# Recognizing the helical face of Avd with an antibody Fv

The site on Avd, a diversity-generating retroelement protein, poses a mixed chemical problem. Its largely helical surface sets arginines, a lysine and glutamates beside aromatic and aliphatic side chains. A binder must cover the nonpolar parts while leaving the charged groups access to water or a suitable partner.

Target sequence: MNRPQGRGATALEKHYAFLLWLLPTLEQFPRGQKFLLGDRMQTAALLTMEALVEATYSRRPDAILNRANLDLEKLRVLCRLAHDLRHLDHRRYEFAARALDETGRLVGGWRKALQARTGDADGPE

Starting Fv: VH: QVQLVESGGGVVKPGGSLRVSCVVSGFDFDVDDMHWVRQAPGKGLEWVSSINFDGSETNYAESVKGRFTISRDNAKNSLYLQMNSLRAEDTAVYYCAREVYGFFFPKNETPWGQGTLVTVSS VL: QAVVTQPPSVSGAPGQRVIISCTGSGSDPDALDIVHWYQQLPGTAPKLLIYGNKYRRSGVPDRFSGSKSGTSASLAITGLQAEDEADYYCQSLDFDLAWVFGGGTKLTVL

Computed backbone of the complex, before any changes:
Amino acid sequence: MNRPQGRGATALEKHYAFLLWLLPTLEQFPRGQKFLLGDRMQTAALLTMEALVEATYSRRPDAILNRANLDLEKLRVLCRLAHDLRHLDHRRYEFAARALDETGRLVGGWRKALQARTGDADGPE
Amino acid sequence: QVQLVESGGGVVKPGGSLRVSCVVSGFDFDVDDMHWVRQAPGKGLEWVSSINFDGSETNYAESVKGRFTISRDNAKNSLYLQMNSLRAEDTAVYYCAREVYGFFFPKNETPWGQGTLVTVSS
Amino acid sequence: QAVVTQPPSVSGAPGQRVIISCTGSGSDPDALDIVHWYQQLPGTAPKLLIYGNKYRRSGVPDRFSGSKSGTSASLAITGLQAEDEADYYCQSLDFDLAWVFGGGTKLTVL
């Protein structure tokens, strides 16, 4: 019913666009790595997208966004590994790293906006 | 209502400088990537420059690199294009526009402004 | 440098179907496989019609449709009406926040 707006909508749009690039790119990995490293990368990326959707409709989105941040960090490391194993050339690796970092900053800004709105006395979540 | 309003256009001599501005309202400007697009009289659309939501990344068309600088002030909901070393071929209507991937584009939003005319004439 | 090509003009009679092509999108390895379509009526700013290759912006009539296959995208307009007379632009997207516009197509309603 309700659509994501503001920070949630931007984070979802940018990460969805990244998936449209990432998934075909992973199909080009060598067969053995496609179903091992590629699968792990795809899983982290999809879990991030699912968390961003879930956070849009949650009454307590901060914990969900924290899990999204963790999955982004896992994906970042996996992209580095794919590069070190020469399954991503340098240009594609830098592109992925910039995209994931940007999504992380959008999620971080989203978390900050939620904390400012609630004025929660319990400290960091 | 989403609004994007360009201003600052005018007549300037070749080699001169001019700054155009875009003031936005009706959406969270500080999470949107923004673009400048220009259209010379009687010609098609030409992408000029872009800046991401927090200003950490910028990009430019080859025809304007080194002469134009894109910037934003998120506290003022404003996008800027500083144009230096202007040439006759820079004469155009300049539009600001939001990045639209389209997956979650809200109904009735207008992603482009109405434009401001820059004329470079001796 | 990516290049996106459109025919300079197309025409049709009221009630007919016209197709505007857009070729060359997606050739850059950093480019998204995504095309948007804009309508520009005389004296106005361009307005988004079709985004994400095939999705109509809210309020755009069903007679406008988009499709993409490989590096070729198409805008189809059925039931052509006089008010459809305009310039139409395709635009490809790049992750580096770079846009590439086609040269534009002038649609004339006869």

All structures and outcomes here are computational predictions, and none comes from an assay. Residues are numbered sequentially along each chain, not by an antibody scheme. Each mutant is made from, and compared with, the baseline, meaning the best design so far.

At the start, heavy-chain CDR-H3 lies against target L12, E13, Y16, A17 and L20. Acidic residues of CDR-H1 and CDR-H2 pair with target R7, K14, R98 and R105, while the light chain reaches target W21 and F95.

## 1. Heavy-chain D33→L

This mutant is strongly disfavored by the calculation. The aspartate forms a salt bridge with target K14, although it also lies near the like charge of target E102. Leucine removes both the attraction and the repulsion. The mutant cannot be placed reliably on the target, so its contacts are unknown, but the result suggests that the bridge is worth the nearby repulsion.

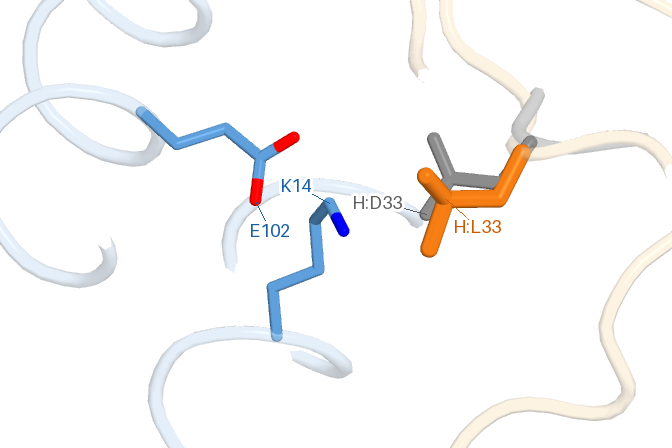
Heavy-chain D33→L overlaid on the baseline pose near target K14 and E102, with the old side chain gray, the new one orange and target residues blue. These views use one predicted model apiece and draw its polar contacts as dashes; the text follows the consensus of the predictions, so the two can differ.

## 2. Heavy-chain Y101→R + F103→W

The calculation strongly disfavors the pair. Heavy-chain Y101 rests against target E13, K14 and A17, whereas arginine gives up that packing and brings a positive charge close to K14. At 103, tryptophan keeps the backbone hydrogen bond to target E13 and most of the packing, but loses A17. Repulsion is a plausible cause, though the two mutations cannot be judged separately.

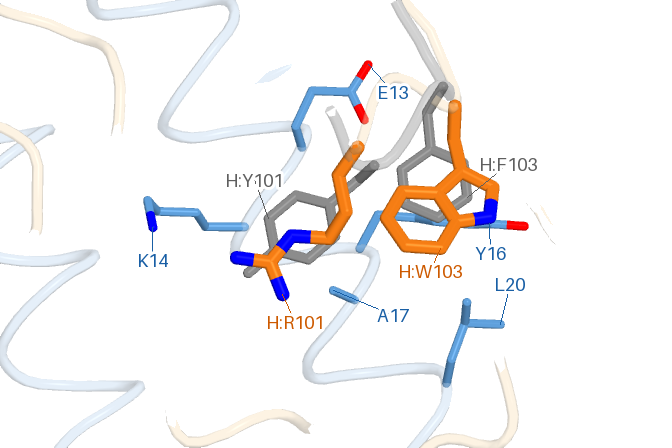
Heavy-chain Y101→R + F103→W with target E13, K14, Y16, A17 and L20.

## 3. Heavy-chain S56→G

Glycine is favored by the calculation and enters the baseline. The serine hydrogen-bonds to target R105, which glycine only grazes, so the contacts do not explain the gain. Glycine allows more backbone conformations and may suit this part of CDR-H2.

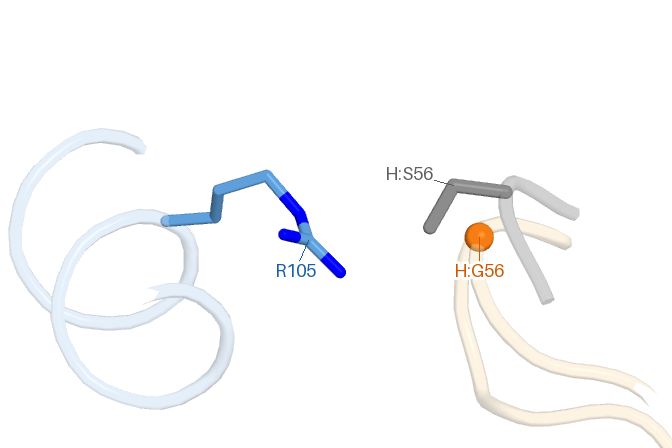
Heavy-chain S56→G beside target R105.

## 4. Heavy-chain V31→D

This substitution is disfavored. Like valine, aspartate lies against target G6 and R7 and makes a backbone hydrogen bond to T10. It adds a salt bridge to R7, and heavy-chain F104 gains contact with target M49. Since heavy-chain D30 already pairs with R7, another carboxylate may add too little to repay the cost of shedding its water.

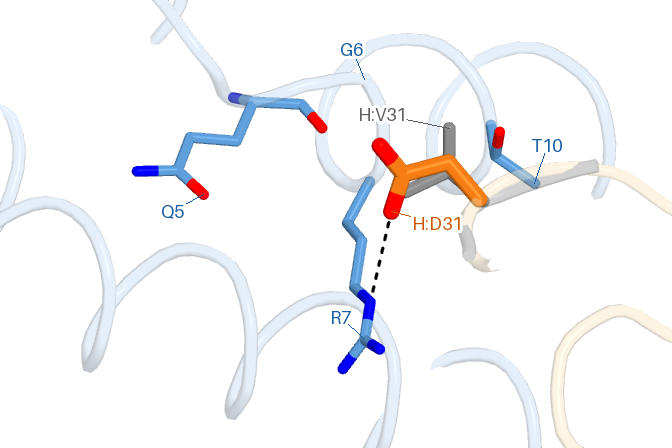
Heavy-chain V31→D with target Q5, G6, R7 and T10.

## 5. Heavy-chain D33→W

The calculation comes out strongly against tryptophan. As with leucine, no dependable binding geometry emerges. Neither side chain can supply the charge that pairs with target K14, and the large indole may also be hard to accommodate.

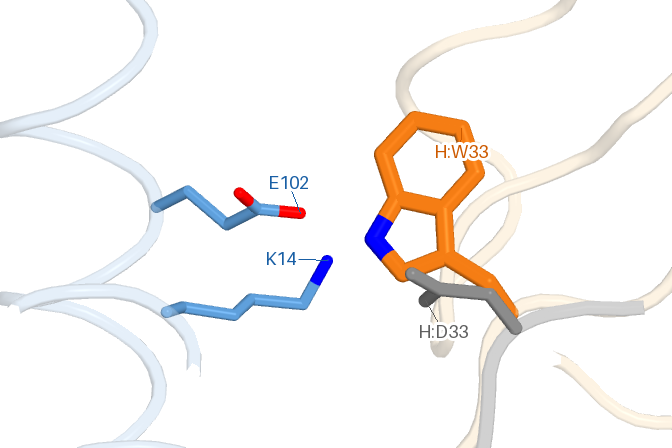
Heavy-chain D33→W overlaid on the baseline pose near target K14 and E102.

## 6. Heavy-chain D54→E + light-chain L97→W

Together these mutations are favored, and both are carried forward. The longer glutamate keeps the salt bridge to target R105 and now also packs against that residue. Light-chain L97 only brushes target K14, whereas tryptophan settles against target F95, R98 and A99. An indole suits such a patch, offering a broad face to both an aromatic ring and an arginine.

The pose also shifts. Among the changes, light-chain D28 gains a salt bridge to target R91, while light-chain D96 loses its bridge to R98. The gain cannot be assigned to either mutation alone.

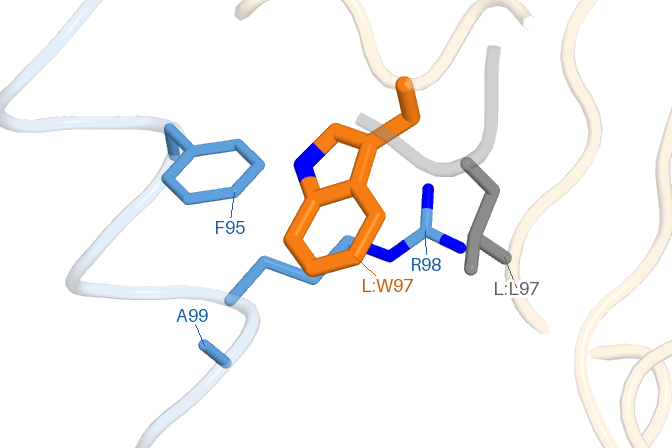
Light-chain L97→W with target F95, R98 and A99, the old binder overlaid on the new pose.

## 7. Heavy-chain V31→D

On the new baseline, this mutation is strongly disfavored. Valine now packs against target T10 as well as G6 and R7. Aspartate again bridges to R7, but keeps only a backbone hydrogen bond to T10. Elsewhere, heavy-chain G102 and F105 lose interactions with target E13, and light-chain D96 loses a bridge to R91. Both results at this position suggest that a nonpolar side chain fits better than an added charge.

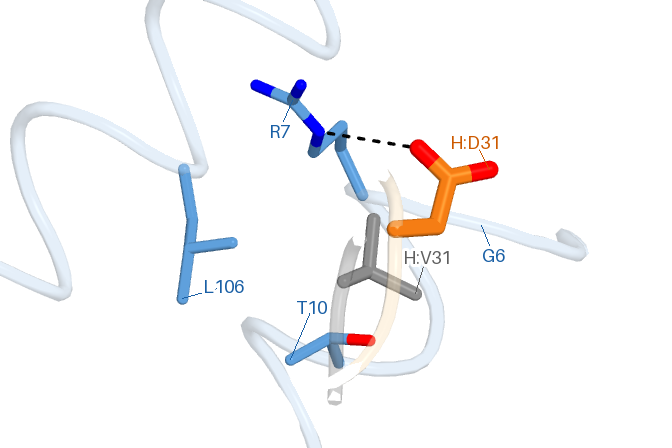
Heavy-chain V31→D with target G6, R7, T10 and L106.

## 8. Light-chain W97→F

The smaller ring is disfavored by the calculation. Phenylalanine retains contact with target F95 but no longer covers R98 and A99, and light-chain I34 loses its packing against target A17. This single change supports a role for the full breadth of the indole.

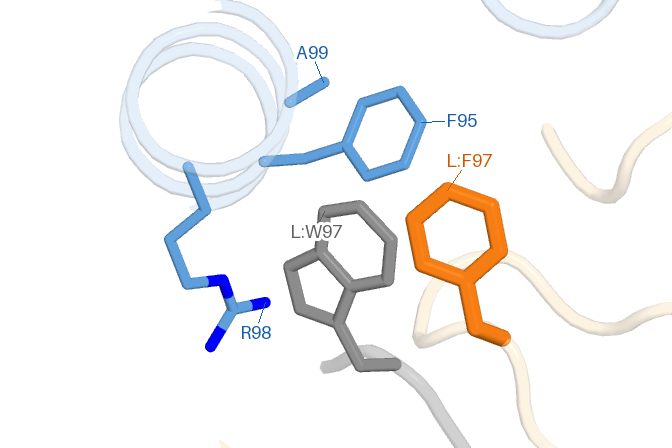
Light-chain W97→F with target F95, R98 and A99.

## 9. Heavy-chain F104→Y

The calculation strongly disfavors the added hydroxyl. Phenylalanine contacts target L12, E13, Y16 and M49, and its backbone hydrogen-bonds to E13. Tyrosine touches R3, L12 and E13, giving up Y16, M49 and the hydrogen bond. Neighboring heavy-chain G102, F103 and F105 lose interactions too. A polar tip may be unwelcome in this largely nonpolar spot, displacing the ring and the loop with it.

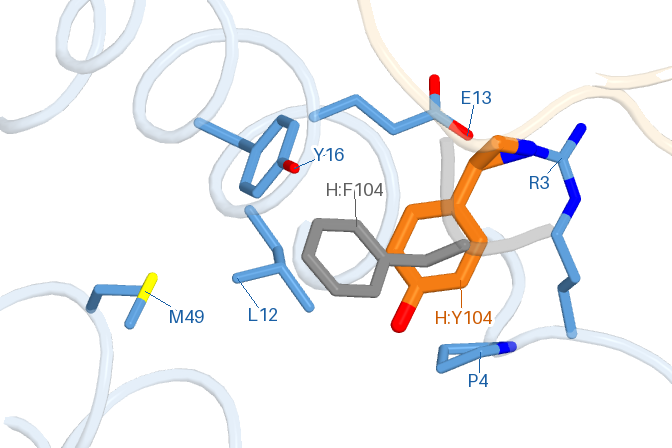
Heavy-chain F104→Y with target R3, P4, L12, E13, Y16 and M49.

## 10. Heavy-chain D33→W

Tryptophan is again strongly disfavored. This time a pose is obtained, in which the indole lies against target E102 and hydrogen-bonds to it. The salt bridge to K14 is gone, however, as are the hydrogen bond from heavy-chain N52 to E102 and the packing of heavy-chain E57 against target R98. Every replacement tried here is larger and uncharged, so lost charge and added bulk may both contribute.

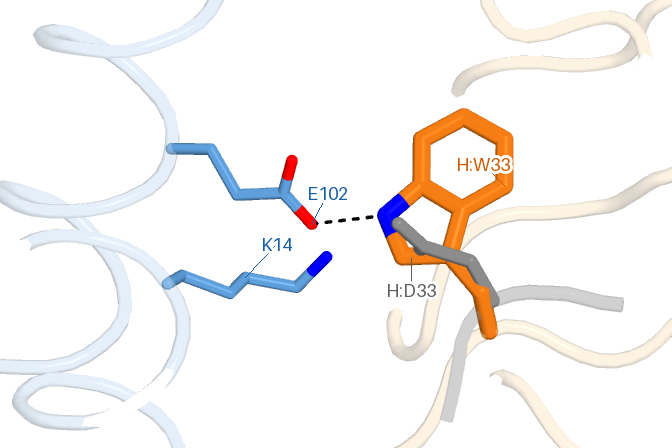
Heavy-chain D33→W with target K14 and E102.

## 11. Heavy-chain E54→G + F105→L

This combination is strongly disfavored by the calculation. Glycine abandons the salt bridge and packing with target R105. Leucine at heavy-chain 105 keeps target P4 and A9 and the backbone hydrogen bond to E13, but lacks the ring's packing against L12 and E13. Either loss could account for the result.

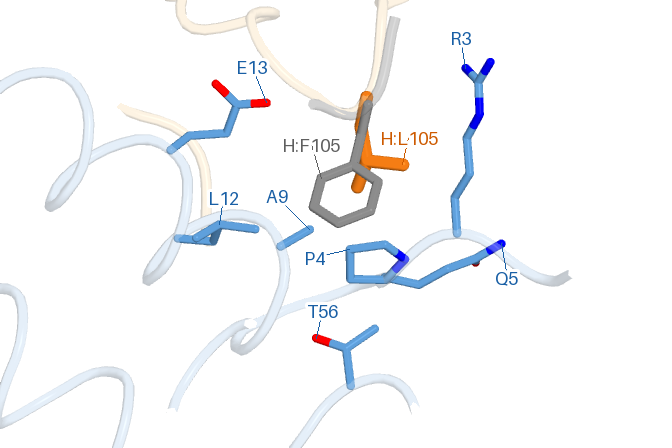
Heavy-chain F105→L with target R3, P4, Q5, A9, L12, E13 and T56.

## 12. Light-chain D94→G

The calculation weighs heavily against glycine here. The aspartate makes only glancing contact with target R91 and F95, so losing it directly explains little. Yet light-chain W97 loses target R98, heavy-chain V31 loses T10, and heavy-chain G102 loses its hydrogen bond to E13. The aspartate may help hold CDR-L3 in shape, with consequences across the interface.

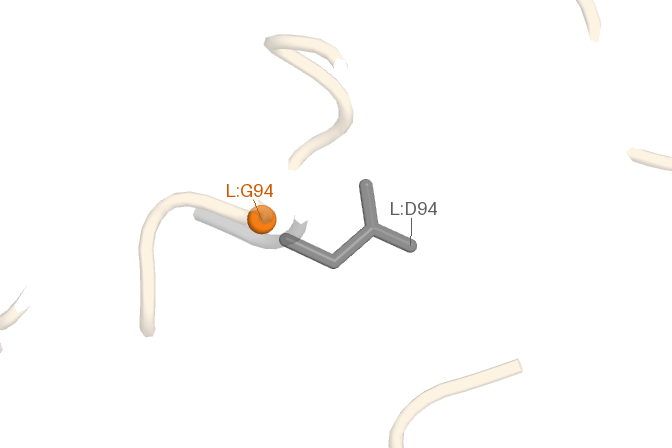
Light-chain D94→G, with the old binder overlaid on the new pose and no target residue close enough to be drawn.

## 13. Light-chain D33→I

Isoleucine is favored and joins the baseline. The aspartate touches target W21 and hydrogen-bonds to it. Isoleucine gives up that bond but packs against both W21 and target F95, and these aromatic surroundings probably suit a hydrocarbon better than a carboxylate. Heavy-chain Y101 also gains a hydrogen bond to target K14, though it loses A17, and light-chain I34 draws away from target A17 and L20.

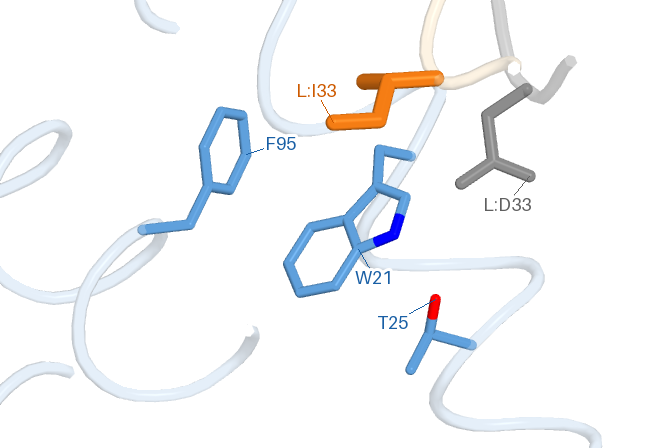
Light-chain D33→I with target W21, T25 and F95.

## 14. Heavy-chain F103→L

This mutant is disfavored by the calculation. Phenylalanine spans target E13, Y16, A17 and L20, whereas leucine reaches only L12 and Y16. The backbone hydrogen bonds from heavy-chain 102 and 103 to E13 disappear, as does the bridge from heavy-chain E57 to target R98. The flat ring seems to seat the loop in a way that leucine does not.

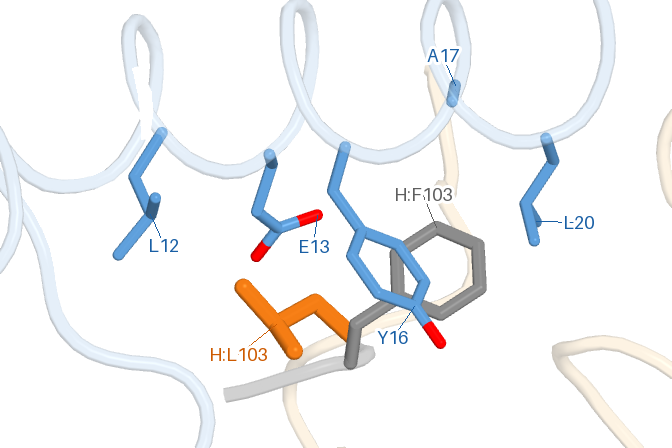
Heavy-chain F103→L with target L12, E13, Y16, A17 and L20.

## 15. Light-chain D30→N

The calculation is essentially indifferent to this change, and the baseline stands. Acid and amide alike only skim target R92, which suggests that the charge matters little here. Elsewhere, light-chain I34 regains target A17 while heavy-chain D30 loses its bridge to target R7.

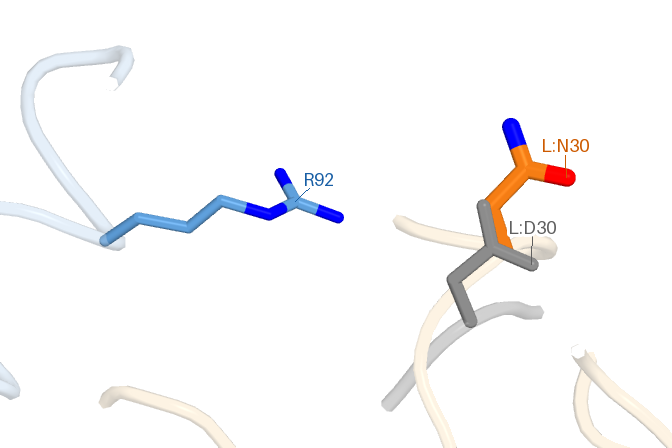
Light-chain D30→N near target R92.

## 16. Light-chain I34→V

The shorter side chain is disfavored. Isoleucine sits at the fringe of target A17 and L20, and valine actually packs more closely against L20. Heavy-chain D28 does lose contact with target G6, but the contacts offer no clear explanation for the outcome.

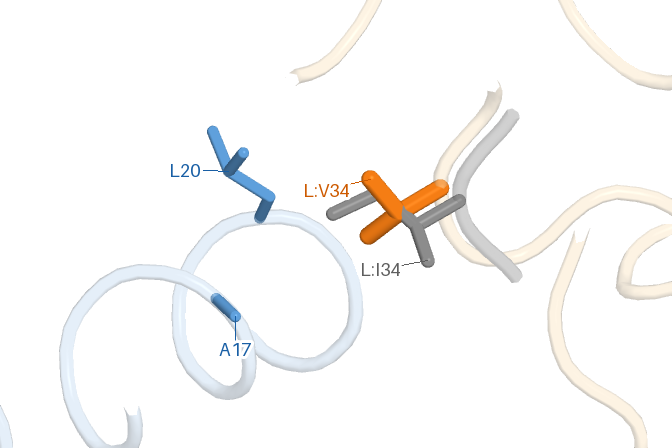
Light-chain I34→V with target A17 and L20.

## The resulting design

The best design is mutant 13, which carries heavy-chain D54→E + S56→G and light-chain D33→I + L97→W. The calculation strongly favors it over the starting Fv and models its interface with confidence.

Final Fv: VH: QVQLVESGGGVVKPGGSLRVSCVVSGFDFDVDDMHWVRQAPGKGLEWVSSINFEGGETNYAESVKGRFTISRDNAKNSLYLQMNSLRAEDTAVYYCAREVYGFFFPKNETPWGQGTLVTVSS VL: QAVVTQPPSVSGAPGQRVIISCTGSGSDPDALIIVHWYQQLPGTAPKLLIYGNKYRRSGVPDRFSGSKSGTSASLAITGLQAEDEADYYCQSLDFDWAWVFGGGTKLTVL

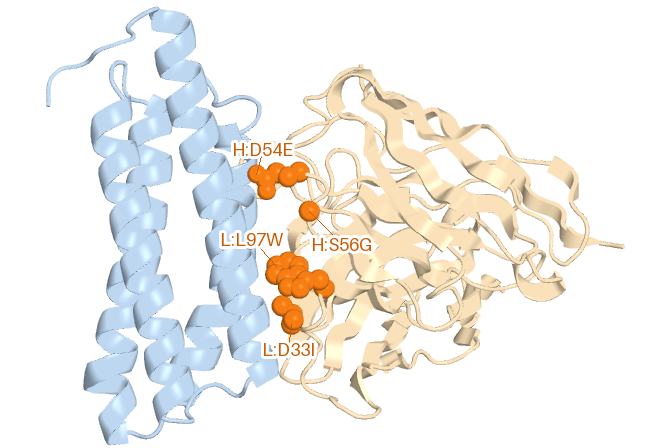
The final complex, with the target pale blue, the binder pale orange and side chains that differ from the start as orange spheres.

## What this target asks of a binder

The predictions favor an aromatic CDR-H3 laid along target L12, E13, Y16, A17 and L20, with backbone hydrogen bonds to E13. Phenylalanine is preferred to leucine at heavy-chain 103 and to tyrosine at 104. Heavy-chain Y101 and F105 also line this patch, though each was changed only as part of a pair.

On the light chain, they favor nonpolar cover: a broad indole at 97 over target F95, R98 and A99, and isoleucine at 33 against target W21 and F95.

Acids belong where they have a well-placed partner. Heavy-chain D33 with target K14 has the clearest support, and the final model also pairs heavy-chain D30, E54 and E57 with target R7, R105 and R98, and light-chain D28 and D96 with R91. Away from the main contacts, the predictions favor glycine at heavy-chain 56 and keeping light-chain D94 and I34.

They argue against bulky uncharged residues at heavy-chain 33, aspartate in place of heavy-chain V31 and, less certainly, a positive charge beside target K14. An extra salt bridge or hydrogen bond does not by itself improve predicted binding to this surface.